# Nanobody designs against a Panacea domain-containing protein

The target, a Panacea domain-containing protein from Pseudomonadota: MNQVCAAMPKVKAIGHNQSAQTGYRDRITVPACFAFLSDYETLAHNALSIVATAGTHNEEAMLVSHEREKMINAIIYFANHTRHLGKIKLFKLLYLLDFEHFRQTGRSVTGLDYRAWKFGPVPVALEQEWEEPEADMAQAIRIEPERVIDYVRETVAAQTEFDDSHFSNRELRIMANLAEQYRDELSHRMIDVTHAENGAWARVWNGGRGFDQPIDYAMSLRDDDPHRAAILEFAREHQALVQANQTTRG

The starting nanobody, numbered sequentially along the chain: QVQLVESGGGLVQAGGSLRLSCAASRRLDDLESMAWFRQAPGKEREFVAKIRWIDGRTTYGDSVKGRFTISRDNAEYLVYLQMDSLKPEDTAVYYCAAGGSGFIAGRPEFFSYWGQGTQVTVSS

This is the structural model for those sequences.
Amino acid sequence: MNQVCAAMPKVKAIGHNQSAQTGYRDRITVPACFAFLSDYETLAHNALSIVATAGTHNEEAMLVSHEREKMINAIIYFANHTRHLGKIKLFKLLYLLDFEHFRQTGRSVTGLDYRAWKFGPVPVALEQEWEEPEADMAQAIRIEPERVIDYVRETVAAQTEFDDSHFSNRELRIMANLAEQYRDELSHRMIDVTHAENGAWARVWNGGRGFDQPIDYAMSLRDDDPHRAAILEFAREHQALVQANQTTRG
Amino acid sequence: QVQLVESGGGLVQAGGSLRLSCAASRRLDDLESMAWFRQAPGKEREFVAKIRWIDGRTTYGDSVKGRFTISRDNAEYLVYLQMDSLKPEDTAVYYCAAGGSGFIAGRPEFFSYWGQGTQVTVSS
Repeated sequence: MNQVCAAMPKVKAIGHNQSAQTGYRDRITVPACFAFLSDYETLAHNALSIVATAGTHNEEAMLVSHEREKMINAIIYFANHTRHLGKIKLFKLLYLLDFEHFRQTGRSVTGLDYRAWKFGPVPVALEQEWEEPEADMAQAIRIEPERVIDYVRETVAAQTEFDDSHFSNRELRIMANLAEQYRDELSHRMIDVTHAENGAWARVWNGGRGFDQPIDYAMSLRDDDPHRAAILEFAREHQALVQANQTTRG
Repeated sequence: QVQLVESGGGLVQAGGSLRLSCAASRRLDDLESMAWFRQAPGKEREFVAKIRWIDGRTTYGDSVKGRFTISRDNAEYLVYLQMDSLKPEDTAVYYCAAGGSGFIAGRPEFFSYWGQGTQVTVSS
């Protein structure tokens, strides 16, 4: 998809799909990088709206991202739409979801931070919660023992219905694509995790030298991605907004 | 495959101390934990203590909290259970286990590997 943005015509592309659609049309060329550019313009407007709202009022309700609800419901979704969903496979699916969404928008879906471990990326907060889940997680899923040859898999099963109310269409599409692609794959056979997201996990893992080091979301973007700078700017603006609100809330 | 070998069990007077050891046949992986369980005659297997391999975080059963301490050797192949202020109700076969952890702490069905057990007897 990124290559569709390479040779876009200038701003005066006549017809119905040009400048007026962006809300900011200072006659720059915001052309028919179709799905991606459309999402870029939408992301830019959403980011500006968030910043403007935070500047006028507190702030707390305006910055509720529903990341916790989305994380739990993404787990429910993968539990209902994939097989062999053990701890490691779940961690890999969440990682791919978050990094693909960041690559497209500058935002994760779940807000999780990931570290490089031997068997794959590990979402820190979920791993720390795994043994003593909060009430909402414990009601949403259960972990069942499944004996597999020489070990026991911690298999994830949903206990509540999937609630899609907090997901964008983009987020739902990415989840559905991942569930379809990896429906029957075992966690050790999800090899493309080492190459997906621009190889971010593998580069941090570095043959073991990067054990337990953070996997920066920005690594999902190739250096030559034509949208790299804009996506990183959106990510920085979101980060600054979150920090400002955390300081005022105490 | 992991083989676990317990040692250090025996007879001790109430109020005394005992240290159990568990040797693993290989280095544990980052997502694995080692744990101690115990089973008295006629009772269900009871969770005693667990240590996560990656960060050393520990969890204890209510009946032993404050009296027992789980620890690991820096060489990463040994786990210890220091048992202080022993009571007759601590009499049981103590088992070492290794494997995953699950959402519900202390469930034996989530541990992949088990030792044969070592007897601890606390006399009045």

All structures and binding changes here were computed, and none was measured in the lab.

## CDR3 and its neighbours

The F110T design showed poorer predicted binding than the starting nanobody, which remained the template. In the binder's CDR3, Phe110 had rested against target Ile143, Glu144, Pro145 and Glu154. The threonine version could not be placed reliably, perhaps because a small polar side chain cannot cover that strand surface.

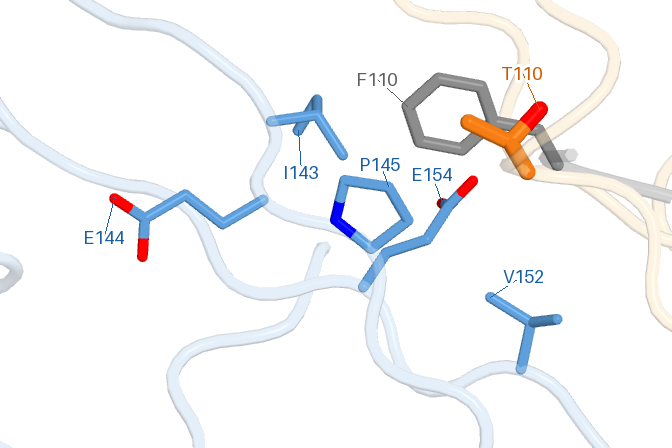
F110T beside target Ile143, Glu144, Pro145 and Glu154, with the old side chain gray, the new one orange and target residues blue. In every panel, a dashed line is a polar contact in that particular model; the text follows the consensus of the predictions, so the two can differ.

With I54S+S101Y+I104S in place, the binder was predicted to bind far more loosely, and the swaps were dropped. Ile54 in CDR2 had leaned on target Trp117 and Phe211. In CDR3, Ser101 had hydrogen-bonded to target Glu131 and, through its backbone, to Glu154, while Ile104 only grazed Glu131. No dependable pose emerged, and no single swap could be blamed.

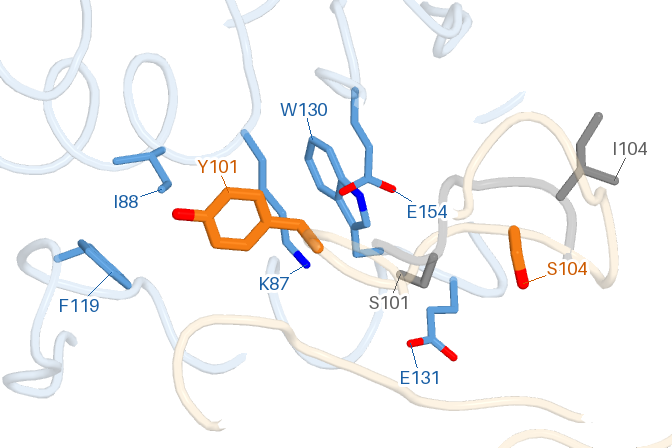
S101Y and I104S laid onto the earlier pose, near target Lys87, Trp130, Glu131 and Glu154.

E109P sharply lowered the predicted affinity and was discarded. Glu109 in CDR3 had sat against target Pro145, and the variant's placement was uncertain. That modest contact hardly explained the loss, so proline may have distorted the loop.

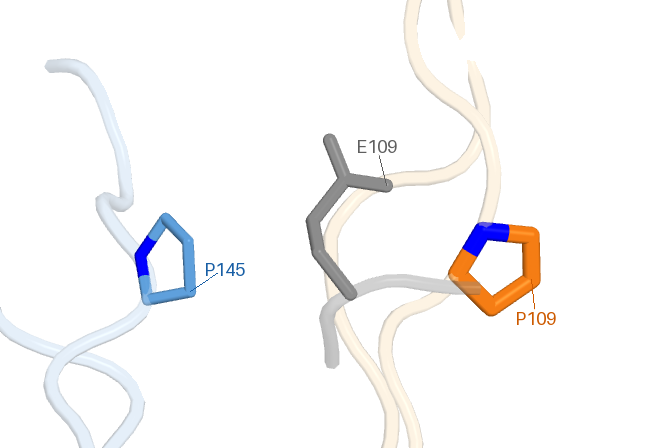
E109P laid onto the earlier pose, next to target Pro145.

The F103H design showed better predicted binding and became the template. Phe103 in CDR3 had filled a hydrophobic patch formed by target Trp130, Pro133, Ile141 and Ile143. The smaller, more polar histidine reached only Pro133 and Ile143, so its contacts did not account for the gain.

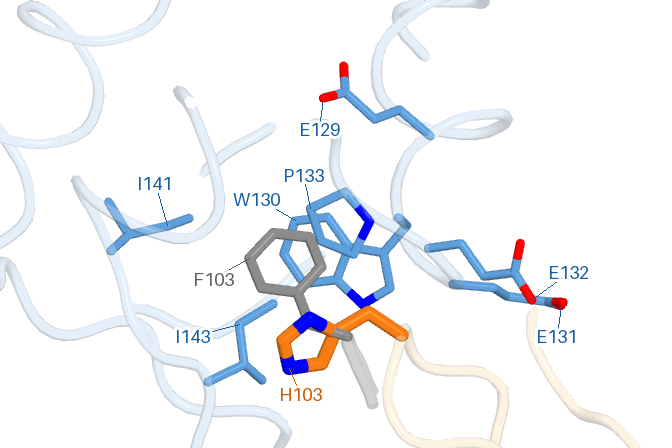
F103H among target Trp130, Pro133, Ile141 and Ile143.

Once S101D was introduced, modelled binding loosened, so serine stayed. In this template Ser101 had hydrogen-bonded to target Lys87 and Glu154. Aspartate formed a salt bridge with Lys87 and a backbone hydrogen bond to Glu154, but brought its negative charge close to both Glu131 and Glu154. Repulsion probably outweighed the new bridge.

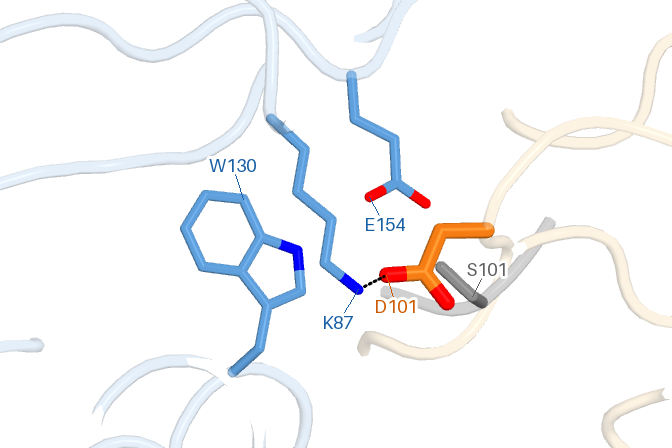
S101D with target Lys87, Trp130 and Glu154.

R107Y lowered the expected affinity relative to the template and was not kept. Arg107 in CDR3 had formed a salt bridge with target Glu144, whereas tyrosine found no lasting partner. Losing the charge pair was the likely cost, despite a new bridge between binder Asp29 and target Lys118.

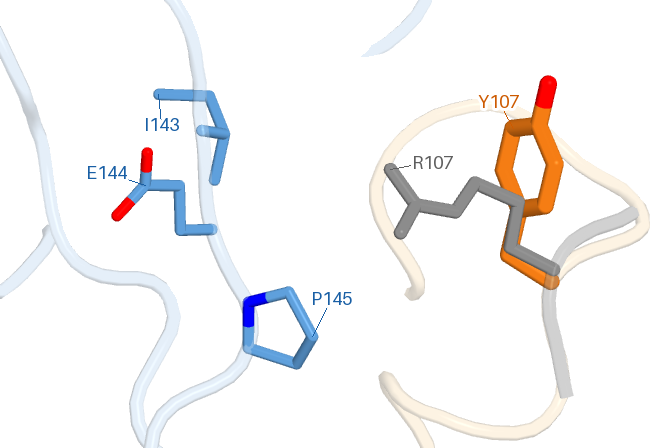
R107Y near target Ile143, Glu144 and Pro145.

The F110L design showed weaker computed binding and was set aside. Leucine still met target Pro145 and Glu154 but lost the ring's contacts with Ile143 and Glu144. Binder Arg107 gained a hydrogen bond to the target's Ile143 backbone, while binder Arg52 came near the like-charged target Lys87. Together with F110T, this suggested that the site needs a broad ring as well as hydrophobicity.

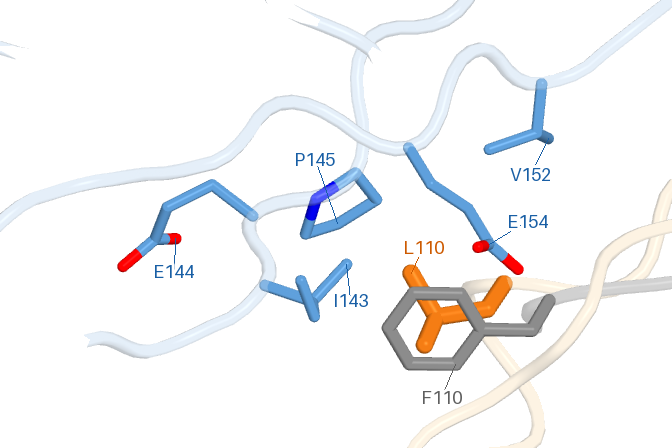
F110L against target Ile143, Glu144, Pro145 and Glu154.

With T59G+R107G+F110E, the binder was predicted to hold the target far more loosely, and the template stood. Thr59 in CDR2 had only brushed target Glu131. The other swaps removed the arginine paired with target Glu144 and replaced the ring beside Glu144 and Glu154 with another acid. Either could have hurt, but the complex was too uncertain to interpret.

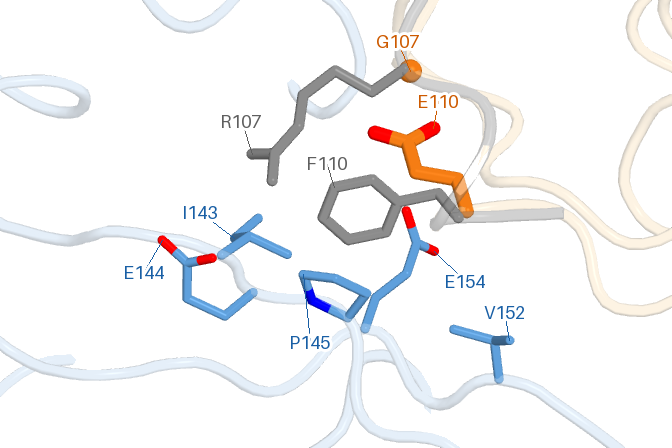
F110E and R107G laid onto the earlier pose, by target Ile143, Glu144, Pro145 and Glu154.

## CDR1 and CDR2 alongside CDR3

D30N+G102F+Y113I reduced the predicted affinity and was rejected. In CDR1, Asp30 had touched target Phe211, but asparagine merely skimmed Lys118. In CDR3, Phe102 lacked glycine's backbone hydrogen bond to target Glu154, and Ile113 lost tyrosine's faint contact with target Asp150 and Tyr151.

Binder His103 also left target Ile143, and binder Ser112 lost its hydrogen bond to the target's Val152 backbone. CDR3 seemed to have loosened from the strands, which a new salt bridge from binder Arg57 to target Glu127 did not offset. The swaps' separate effects were unknown.

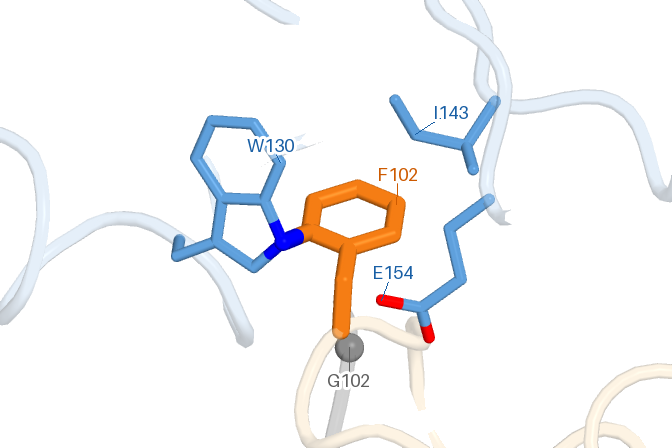
G102F near target Trp130, Ile143 and Glu154.

The I54W design showed poorer predicted binding, leaving the template unchanged. Tryptophan touched target Trp117 and Phe211 as isoleucine had, but CDR1 shifted. Binder Asp29 lost target Phe119, and binder Leu31 lost target Ile88 and Trp117. Binder Glu32 gained a salt bridge to target Lys87 while approaching the acidic Glu127 and Glu154. The bulky ring may have displaced the neighbouring loop.

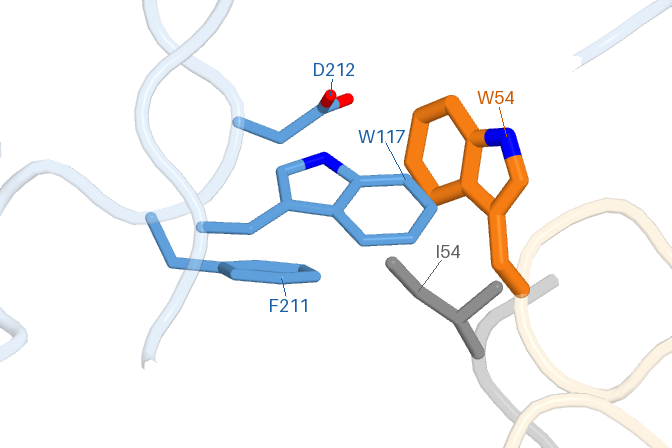
I54W beside target Trp117, Phe211 and Asp212.

Once E32F+S33N+H103W was introduced, the binder was predicted to bind more tightly, and this became the template. In CDR1, neither Glu32 nor Ser33 had made steady contact. Phe32 now nestled among target Lys87, Ile88, Phe91 and Glu127, while Asn33 just reached Glu131.

Trp103 extended histidine's contacts to target Trp130, Met137 and Ile141, and hydrogen-bonded to the Ile141 backbone. Binder Ser101 now bonded to target Glu154 through its backbone instead of its side chain. Both new rings plausibly helped by covering hydrophobic surface, though no swap was tested alone.

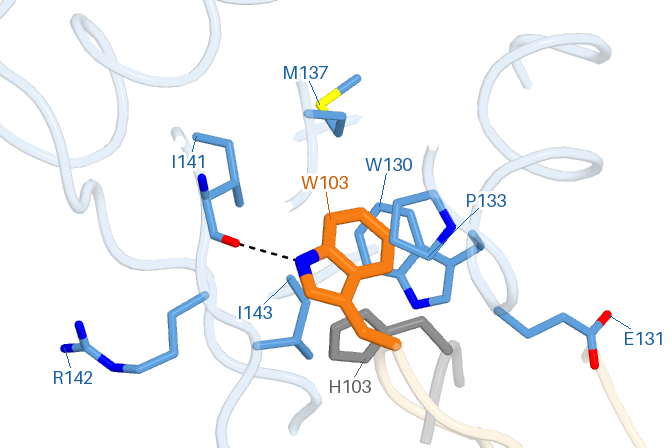
H103W among target Trp130, Pro133, Met137, Ile141 and Ile143.

R52Y+R57N+W103F greatly lowered the modelled affinity and was not carried forward. In CDR2, Arg52 had formed a salt bridge with target Glu127 and hydrogen bonds to the backbone of Glu127 and Gln128. Tyrosine touched Trp117 and hydrogen-bonded to Glu127, but offered no charge. Asn57 lost arginine's bond to the target's Gln128 backbone.

Phe103 lay outside the hydrophobic patch, scarcely reaching target Glu131. Phenylalanine had occupied that patch in the starting design, so its absence here may have reflected a wider shift after the arginines were removed.

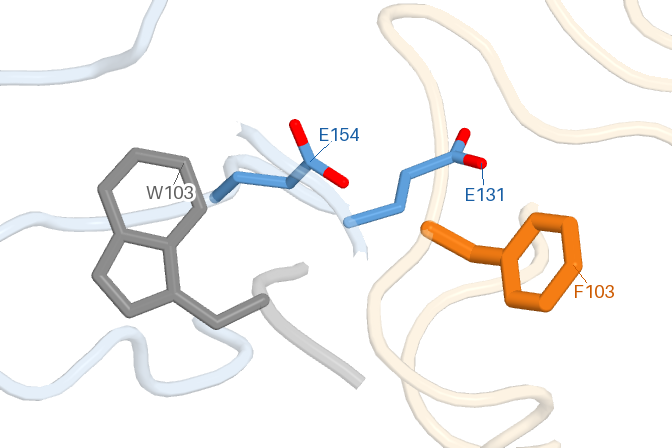
W103F with the old binder laid onto the new pose, near target Glu131 and Glu154.

## Around target Glu131 and Trp117

The A105P design showed essentially unchanged predicted binding, and alanine was retained. Ala105 in CDR3 had no steady partner, while proline rested on target Glu131. The loop apparently tolerated proline here, but touching an acidic side chain added little.

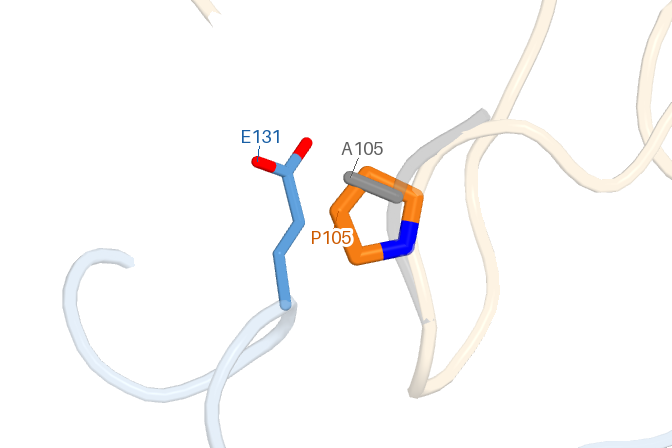
A105P next to target Glu131.

With I54L in place, computed binding tightened, and the design became the template. Leucine lay against target Trp117 and Glu127, just as isoleucine had in the preceding template, and binder Arg57 gained a salt bridge with target Glu132. Leucine's different branching may have let CDR2 settle better without tryptophan's bulk, although its own contacts did not explain the gain.

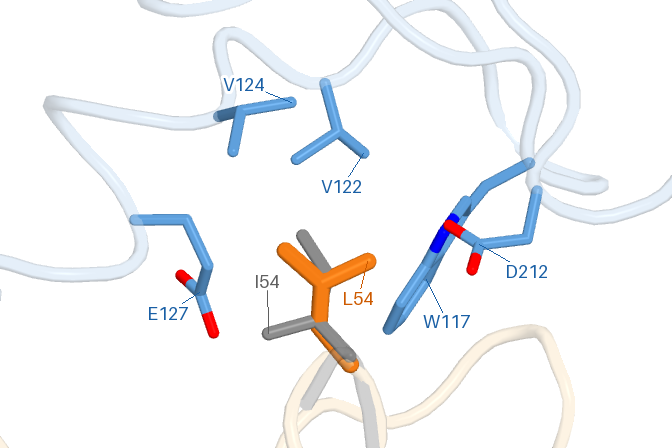
I54L with target Trp117, Val122, Val124 and Glu127.

I104P lowered the expected affinity and was left out. Both residues only grazed target Glu131. Neighbouring binder Trp103 gained contact with Glu131 but lost its hydrogen bond to the target's Ile141 backbone, and the bridge from binder Arg57 to target Glu132 disappeared. Proline probably constrained the loop enough to move Trp103.

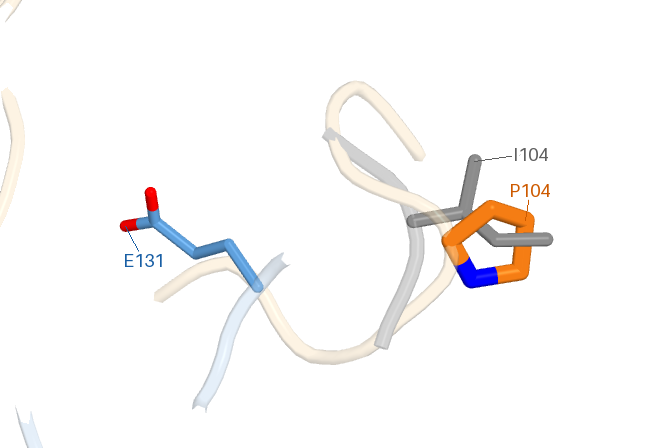
I104P beside target Glu131.

## The complex

The best design differed from the start by E32F+S33N+F103W+I54L. It was predicted to bind far better, with a confidently modelled interface.

Its sequence: QVQLVESGGGLVQAGGSLRLSCAASRRLDDLFNMAWFRQAPGKEREFVAKIRWLDGRTTYGDSVKGRFTISRDNAEYLVYLQMDSLKPEDTAVYYCAAGGSGWIAGRPEFFSYWGQGTQVTVSS

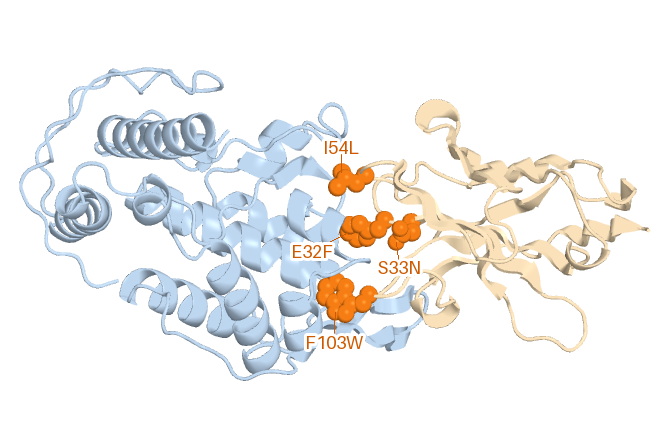
The whole final complex, with the target pale blue, the binder pale orange and side chains that differ from the start as orange spheres.

## What the target wants

The predictions favored aromatic side chains on separate parts of the target. Binder Phe110 covered the surface from Ile143 to Pro145, where leucine and threonine fared worse. Binder Trp103 filled the patch around Trp130, Met137 and Ile141, and binder Phe32 lay against Ile88 and Phe91. These last two arrived together, and histidine had beaten phenylalanine at 103, so size alone was not the rule. Beside target Trp117, position 54 did best with a medium aliphatic residue, leucine.

The target's acidic residues appeared to suit positive partners. Binder Lys50 paired with Glu131, Arg52 with Glu127 and Arg57 with Glu132, and replacing Arg107, which had paired with Glu144, was unfavorable. Small residues at binder positions 101 and 102 made backbone hydrogen bonds to target Glu154, while binder Ser112 bonded to the target's Val152 backbone.

The predictions argued against an acid at binder position 101, tryptophan at 54, a smaller side chain at 110, and proline at 104 or 109.